# Mutating a nanobody against a DUF4258 protein

Our target was a DUF4258 domain-containing protein from the Microgenomates group: MASHQRTYKNIVFTKHAAERMALRSIADHSVWETITYPESVKSEQKQSKRYIKTINGRRHFVVASYLPAEKKYLVVSTWIRGEDDRVPLAWTLITLPFKLLWKIALFIIKRISKL

Our starting nanobody, numbered sequentially like the target, was: QVQLQESGGGLVQAGGSLRLSCAASGNSDNIVYNGWYRQAPGKERELVASIIDDEYINYADSVKGRFTISRDNAKNTVYLQMNSLKPEDTAVYYCAALGLDPSGPGSYYKIDAYYWGQGTQVTVSS

The predicted pose of the binder on its target:
Amino acid sequence: MASHQRTYKNIVFTKHAAERMALRSIADHSVWETITYPESVKSEQKQSKRYIKTINGRRHFVVASYLPAEKKYLVVSTWIRGEDDRVPLAWTLITLPFKLLWKIALFIIKRISKL
Amino acid sequence: QVQLQESGGGLVQAGGSLRLSCAASGNSDNIVYNGWYRQAPGKERELVASIIDDEYINYADSVKGRFTISRDNAKNTVYLQMNSLKPEDTAVYYCAALGLDPSGPGSYYKIDAYYWGQGTQVTVSS
């Protein structure tokens, strides 16, 4: 999974947002453009807003809260309408056997300790 | 709901040190932002230090090099180490946190609320 830059211009991305941008192929510049020049802004909660902009045929959604003292936008979520997360199948296949092997090892250790 | 409790304030001589603690309780697993603010009599509340996901740290210019913010995720506690204290640092210090609400299907977080502690007094005598 490719890592994303945690800051861009006046934006700080949470770890969750940065990871999701990689999974959804969302550029940090596109998030900045969506916040700075939105087509629509909707209240998400009292202290956050949802910014919406279509860029190159992809409808971007960004949930962010402005931090006045830091003068930064904290981006907590972003997605593209109609697009799913990108998850490498190989990563899933690599990690599952080790989790199972670990559980089997713990079971065997338990049985040996009772002898 | 998250509750924040500050501790570690008190009276200290100029040049001394204090460490403030802010313990989070309740549904505190999704805190992404922690900040320390202070308010002196007759002044507006101002940011002292903030930390996002243990990585992005910001300090007010007046405290750079003297104060250090840190977080212990295992204890859900944020600290403010205050060294080389000056009488100008006298204020009520407030802990703040921003919690995320992981929404169900769709795998996006949104902001739950901004949380504040009740404050702890720091007094620096000359």
């Amino acid at each position: 999974m490719a890592s994303h830059q945690r800051t861009y211009k006046n934006i700080v991305f949470t770890k969750h947002a940065a990871e999701r941008m990689a999974l959804r192929s969302i550029a940090d510049h596109s998030v900045w453009e969506t916040i700075t020049y939105p087509e629509s802004v909707k209240s998400e909660q009292k202290q956050s807003k949802r910014y919406i902009k279509t860029i190159n045929g992809r409808r971007h959604f960004v949930v962010a809260s402005y931090l006045p003292a830091e003068k930064k936008y904290l981006v907590v979520s972003t997605w593209i309408r109609g697009e799913d997360d990108r998850v490498p199948l190989a990563w899933t296949l690599i990690t599952l056997p080790f989790k199972l092997l670990w559980k089997i090892a713990l079971f065997i250790i338990k049985r040996i300790s009772k002898l | 709901q998250v509750q924040l409790q500050e501790s570690g304030g008190g009276l200290v001589q100029a040049g001394g040190s204090l460490r403030l603690s802010c313990a989070a309780s309740g549904n505190s697993d999704n805190i992404v932002y922690n900040g320390w603010y202070r308010q002196a009599p007759g002044k507006e509340r101002e940011l002292v230090a903030s930390i996002i996901d243990d990585e992005y740290i910001n300090y007010a210019d007046s405290v750079k090099g003297r104060f250090t913010i840190s977080r212990d995720n295992a204890k859900n506690t944020v600290y403010l180490q205050m060294n080389s204290l000056k009488p100008e640092d006298t204020a009520v210090y407030y802990c703040a946190a921003l919690g995320l609400d992981p929404s169900g299907p769709g795998s996006y977080y949104k902001i739950d609320a901004y949380y504040w502690g009740q404050g702890t007094q720091v007094t620096v005598s000359s």

Every structure and every effect on binding here was computed rather than measured.

## Round 1: Y to W at 109, Y to S at 114

If you mutated the binder from Y to W at position 109 and Y to S at position 114, predicted binding stayed put. Both sit in CDR3. Tryptophan kept tyrosine's contact with target H16 and its backbone hydrogen bond to target S77, while position 114 had only grazed the target anyway. The starting design remained the incumbent.

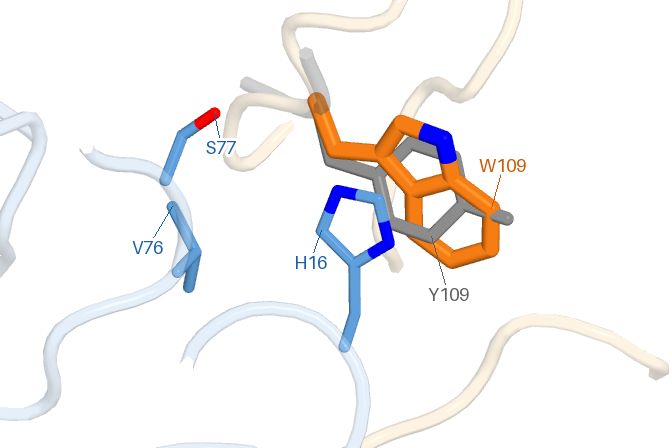
Y to W at position 109 near target H16, V76 and S77, with the old side chain gray, the new orange and the target blue. Here and below, any dashes link polar atoms that lie close in one sampled model; some don't hold up in repeat predictions, and the text doesn't count them.

## Round 2: D to E at 53, N to T at 58

D to E at position 53 with N to T at position 58 produced tighter predicted binding than the incumbent, and both CDR2 mutations were kept. The longer acid retained the salt bridge to target R6 and now lay against target T14. Threonine, like asparagine, touched target E70. Extra reach may have helped, but either mutation could have been responsible.

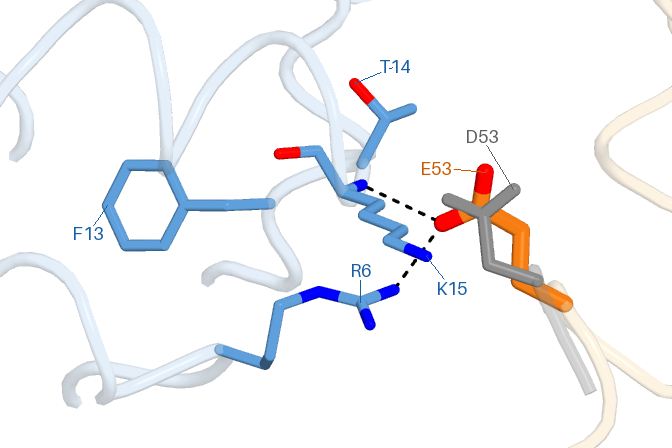
D to E at position 53, with target R6, T14 and K15.

## Round 3: Y to K at 33, L to I at 100

When Y to K at position 33 and L to I at position 100 were introduced, predicted binding declined. In CDR1, tyrosine had rested against target L67 and E70 and hydrogen-bonded to E70. Lysine offered only a salt bridge to E70, perhaps a poor trade for the ring. Isoleucine kept CDR3's contact with target V76, though it may have shared the blame.

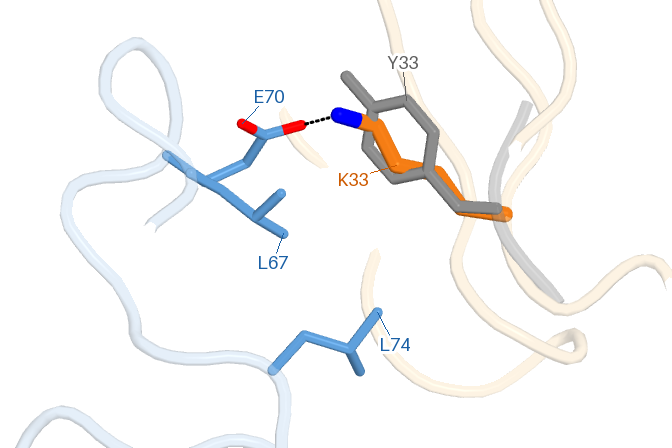
Y to K at position 33, with target L67, E70 and L74.

## Round 4: Y to R at 114

Y to R at position 114 was flagged for a predicted affinity gain and joined the incumbent. Both side chains leaned on target Q47, so the benefit may have been indirect. Binder D101 and Y108 gained hydrogen bonds to target Q45 and E44, respectively, although binder S107 lost one to target R20.

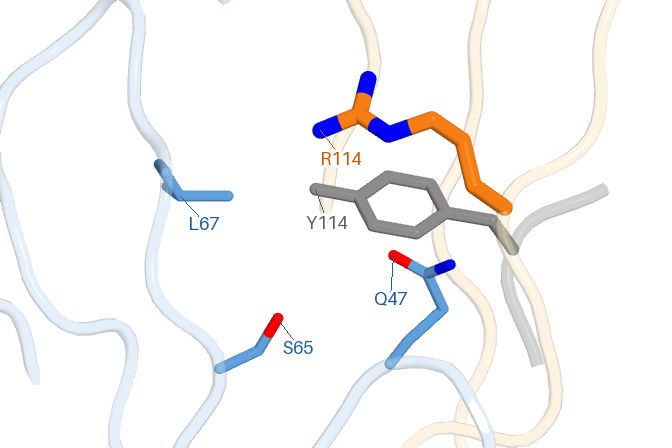
Y to R at position 114, with target Q47, S65 and L67.

## Round 5: E to D at 53 and 55, K to T at 110, A to S at 113

With E to D at positions 53 and 55, K to T at position 110 and A to S at position 113, modelled binding persisted essentially unchanged. Both shorter acids still paired with target R6. New salt bridges formed to target K15 and K46, yet brought no net advantage, and the incumbent stayed.

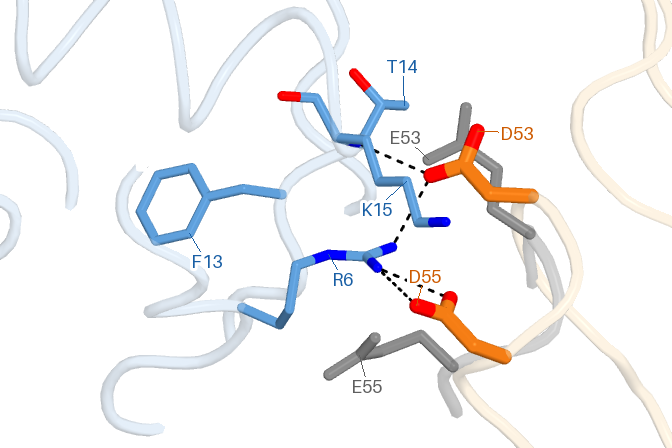
E to D at positions 53 and 55, with target R6, T14 and K15.

## Round 6: E to D at 55, G to K at 106

The variant with E to D at position 55 and G to K at position 106 was expected to bind about as well as the incumbent. Aspartate preserved the bridge to target R6, binder D54 gained one to target K15, and the new CDR3 lysine merely brushed target R20. Neither mutation was kept.

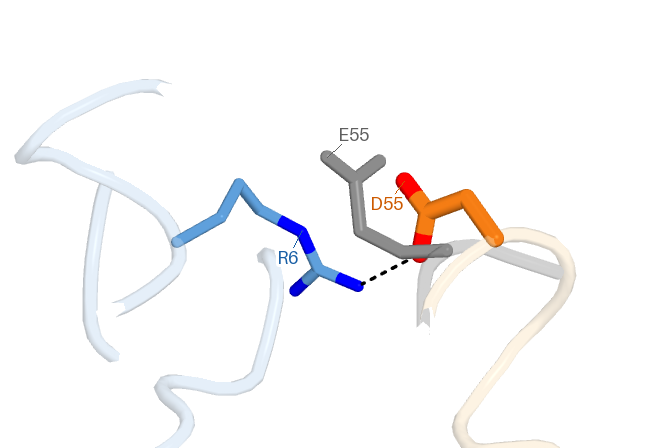
E to D at position 55, with target R6.

## Round 7: E to D at 55, G to A at 99, D to Q at 101, R to K at 114

If you combined E to D at position 55, G to A at position 99, D to Q at position 101 and R to K at position 114, predicted binding went up. All four were carried forward.

Binder D55 and D54 again paired with target R6 and K15, and lysine took over the contact with target Q47. Position 99 still had no lasting contact, while position 101 lost its hydrogen bond to target Q45. These contacts did not explain the gain.

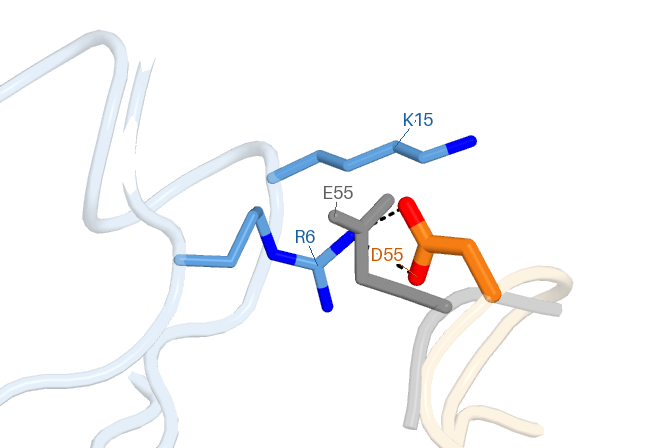
E to D at position 55, with target R6 and K15.

## Round 8: I to Q at 111, A to W at 113

I to Q at position 111 with A to W at position 113 produced far looser predicted binding than the incumbent. In CDR3, isoleucine had nestled against target Q47 and V76, its backbone bonded to target S48. Glutamine only skimmed the surface. Tryptophan reached target K46, and binder Y108 lost its hydrogen bonds to target E44 and R50. Losing a hydrophobic anchor, adding bulk, or both may have displaced the loop.

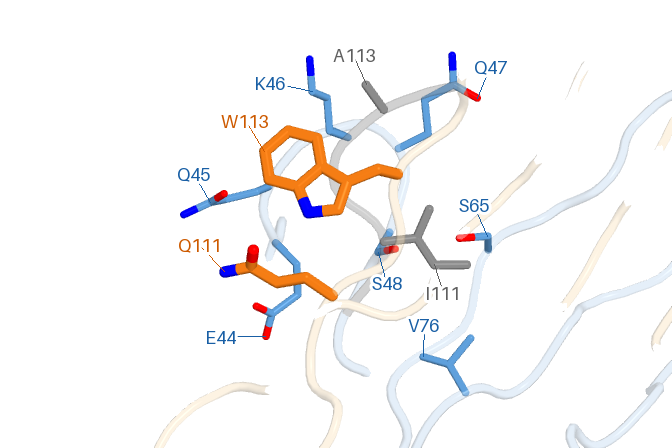
I to Q at position 111 and A to W at position 113, with target K46, Q47, S48 and V76.

## Round 9: Y to F at 33, E to Q at 53

When Y to F at position 33 and E to Q at position 53 were introduced, predicted binding declined sharply. Without the hydroxyl, position 33 kept target L67 but lost E70. Without the charge, position 53 made only a hydrogen bond to target R6 in place of a salt bridge. Binder Y108 also let go of target E44 and R50. Any of these losses could have mattered.

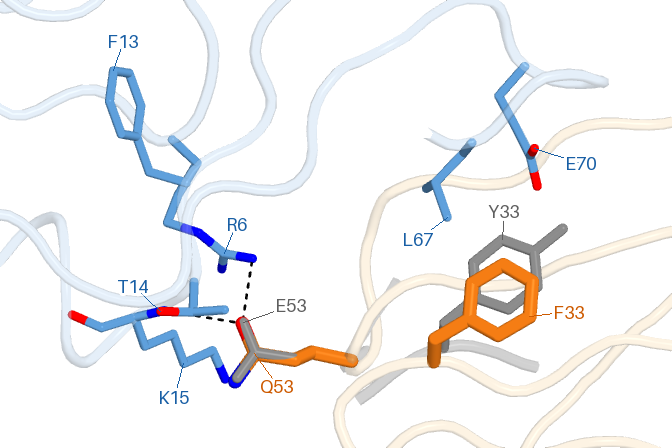
E to Q at position 53 and Y to F at position 33, with target R6, K15, L67 and E70.

## Round 10: D to S at 55, Y to F at 56

D to S at position 55 with Y to F at position 56 was flagged as roughly neutral for predicted affinity, leaving the incumbent in place. Serine hydrogen-bonded to target R6, suggesting that this CDR2 charge was dispensable. Phenylalanine kept target V12 and exchanged target T7 for K72.

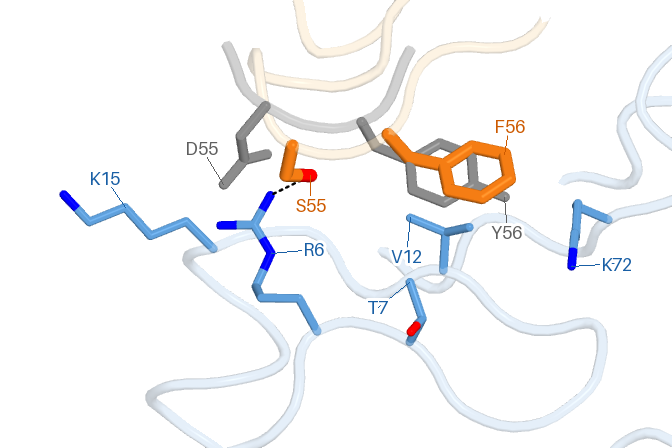
Y to F at position 56 and D to S at position 55, with target R6, T7, V12 and K72.

## Round 11: I to L at 52, T to S at 58

For the variant with I to L at position 52 and T to S at position 58, modelled binding deteriorated. Leucine kept target L74 but shifted from target V12 to L67, and serine scarcely reached target E70. Both mutations removed a beta branch, so shape plausibly mattered in this part of CDR2.

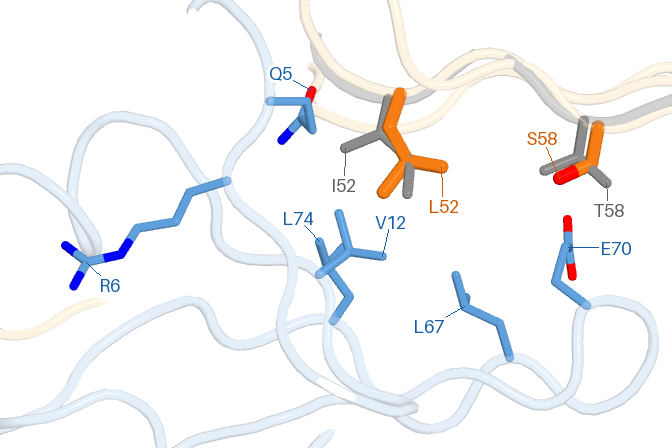
I to L at position 52 and T to S at position 58, with target V12, L67, E70 and L74.

## Round 12: S to Q at 107

The variant with S to Q at position 107 was expected to bind about as well as the incumbent, which stayed. This CDR3 serine had only grazed target H16 and R20, and glutamine just brushed R20, so apparently little was at stake.

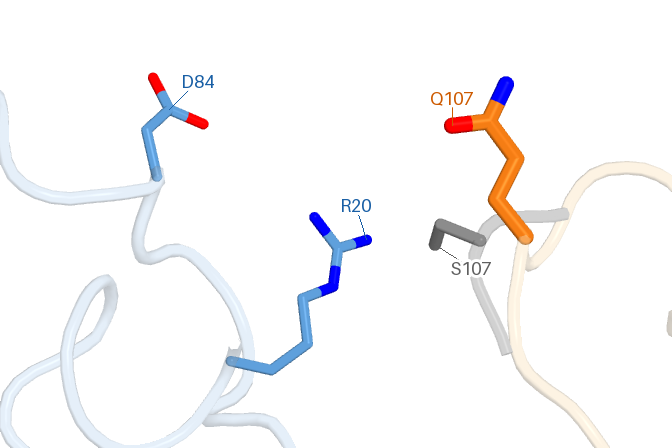
S to Q at position 107, with target R20 and D84.

## Round 13: K to T at 110

If you changed K to T at position 110, predicted binding stayed put, as did the incumbent. This CDR3 contact moved from target Q45 to E44. Lysine had made no salt bridge, which may explain why its charge was not missed.

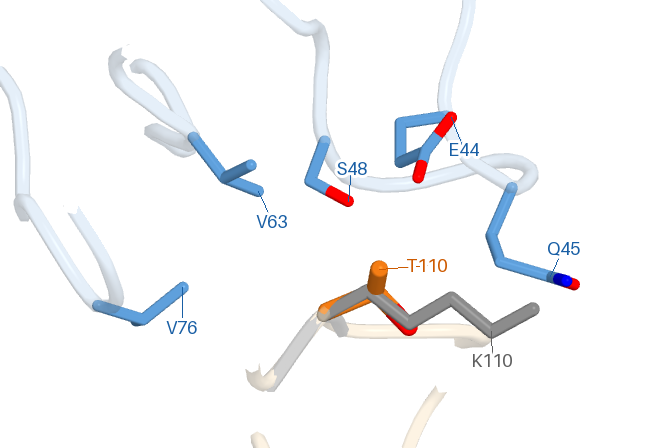
K to T at position 110, with target E44 and Q45.

## Round 14: L to I at 100, Y to F at 108

L to I at position 100 with Y to F at position 108 produced looser predicted binding than the incumbent. Tyrosine had hydrogen-bonded to target E44 and R50 and lain against target E44, V63, S77 and W79. Phenylalanine retained only W79. That pointed to the hydroxyl, although isoleucine, still touching target V76, was never tested alone.

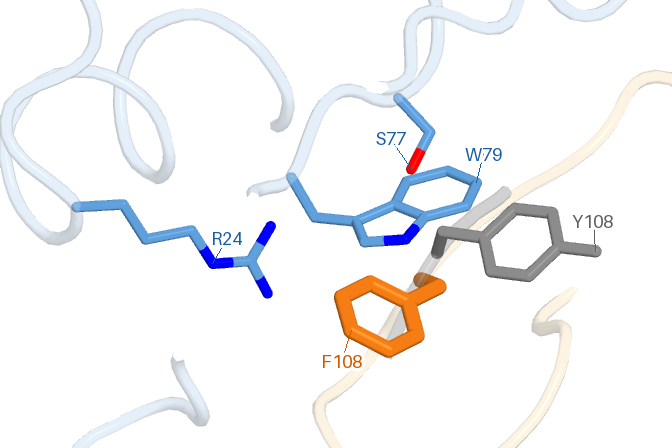
Y to F at position 108, with the old binder laid onto the new pose, near target R24, S77 and W79.

## Round 15: S to H at 50, D to Q at 55

When S to H at position 50 and D to Q at position 55 entered CDR2, predicted binding fell steeply. Histidine pressed against target E70 without serine's hydrogen bond, and glutamine lost hold of target R6. Binder I52 and D54 also lost target L74 and K15, respectively. Crowding, lost charge pairing, or both may have unsettled the loop.

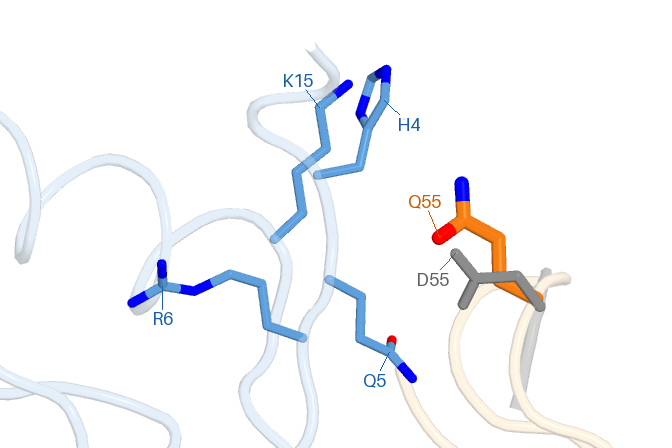
D to Q at position 55, with target R6 and K15.

## The final design

The best design came from round 7 and was predicted to bind far better than the start, with a confidently modelled interface. Its new residues were E53, D55, T58, A99, Q101 and K114.

Its sequence was: QVQLQESGGGLVQAGGSLRLSCAASGNSDNIVYNGWYRQAPGKERELVASIIEDDYITYADSVKGRFTISRDNAKNTVYLQMNSLKPEDTAVYYCAALALQPSGPGSYYKIDAKYWGQGTQVTVSS

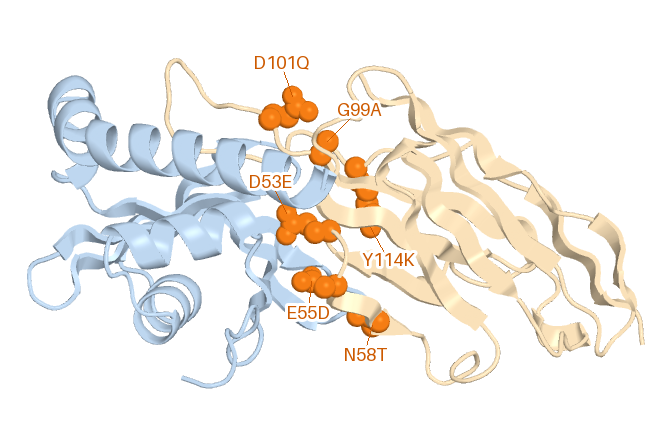
The final complex, with the target pale blue, the binder pale orange and side chains that differ from the start as orange spheres.

So what did this target want? Mutations mostly came in groups, so the answer is an inference. The predictions favored an acidic CDR2 facing target R6 and K15, especially at binder position 53. Around target E70, they favored the hydroxyl-bearing binder residues Y33, S50 and T58. They also favored hydrophobic side chains, with binder I52 against target V12 and L74 and binder L100 and I111 against target V76, plus a tyrosine at 108 reaching target E44 and R50.

Binder positions 107 and 110 tolerated change. The designs to avoid, by these predictions, were those that stripped the hydroxyl from 33 or 108, neutralized 53, reshaped 52 and 58, made 111 polar, or added bulk at 50 or 113.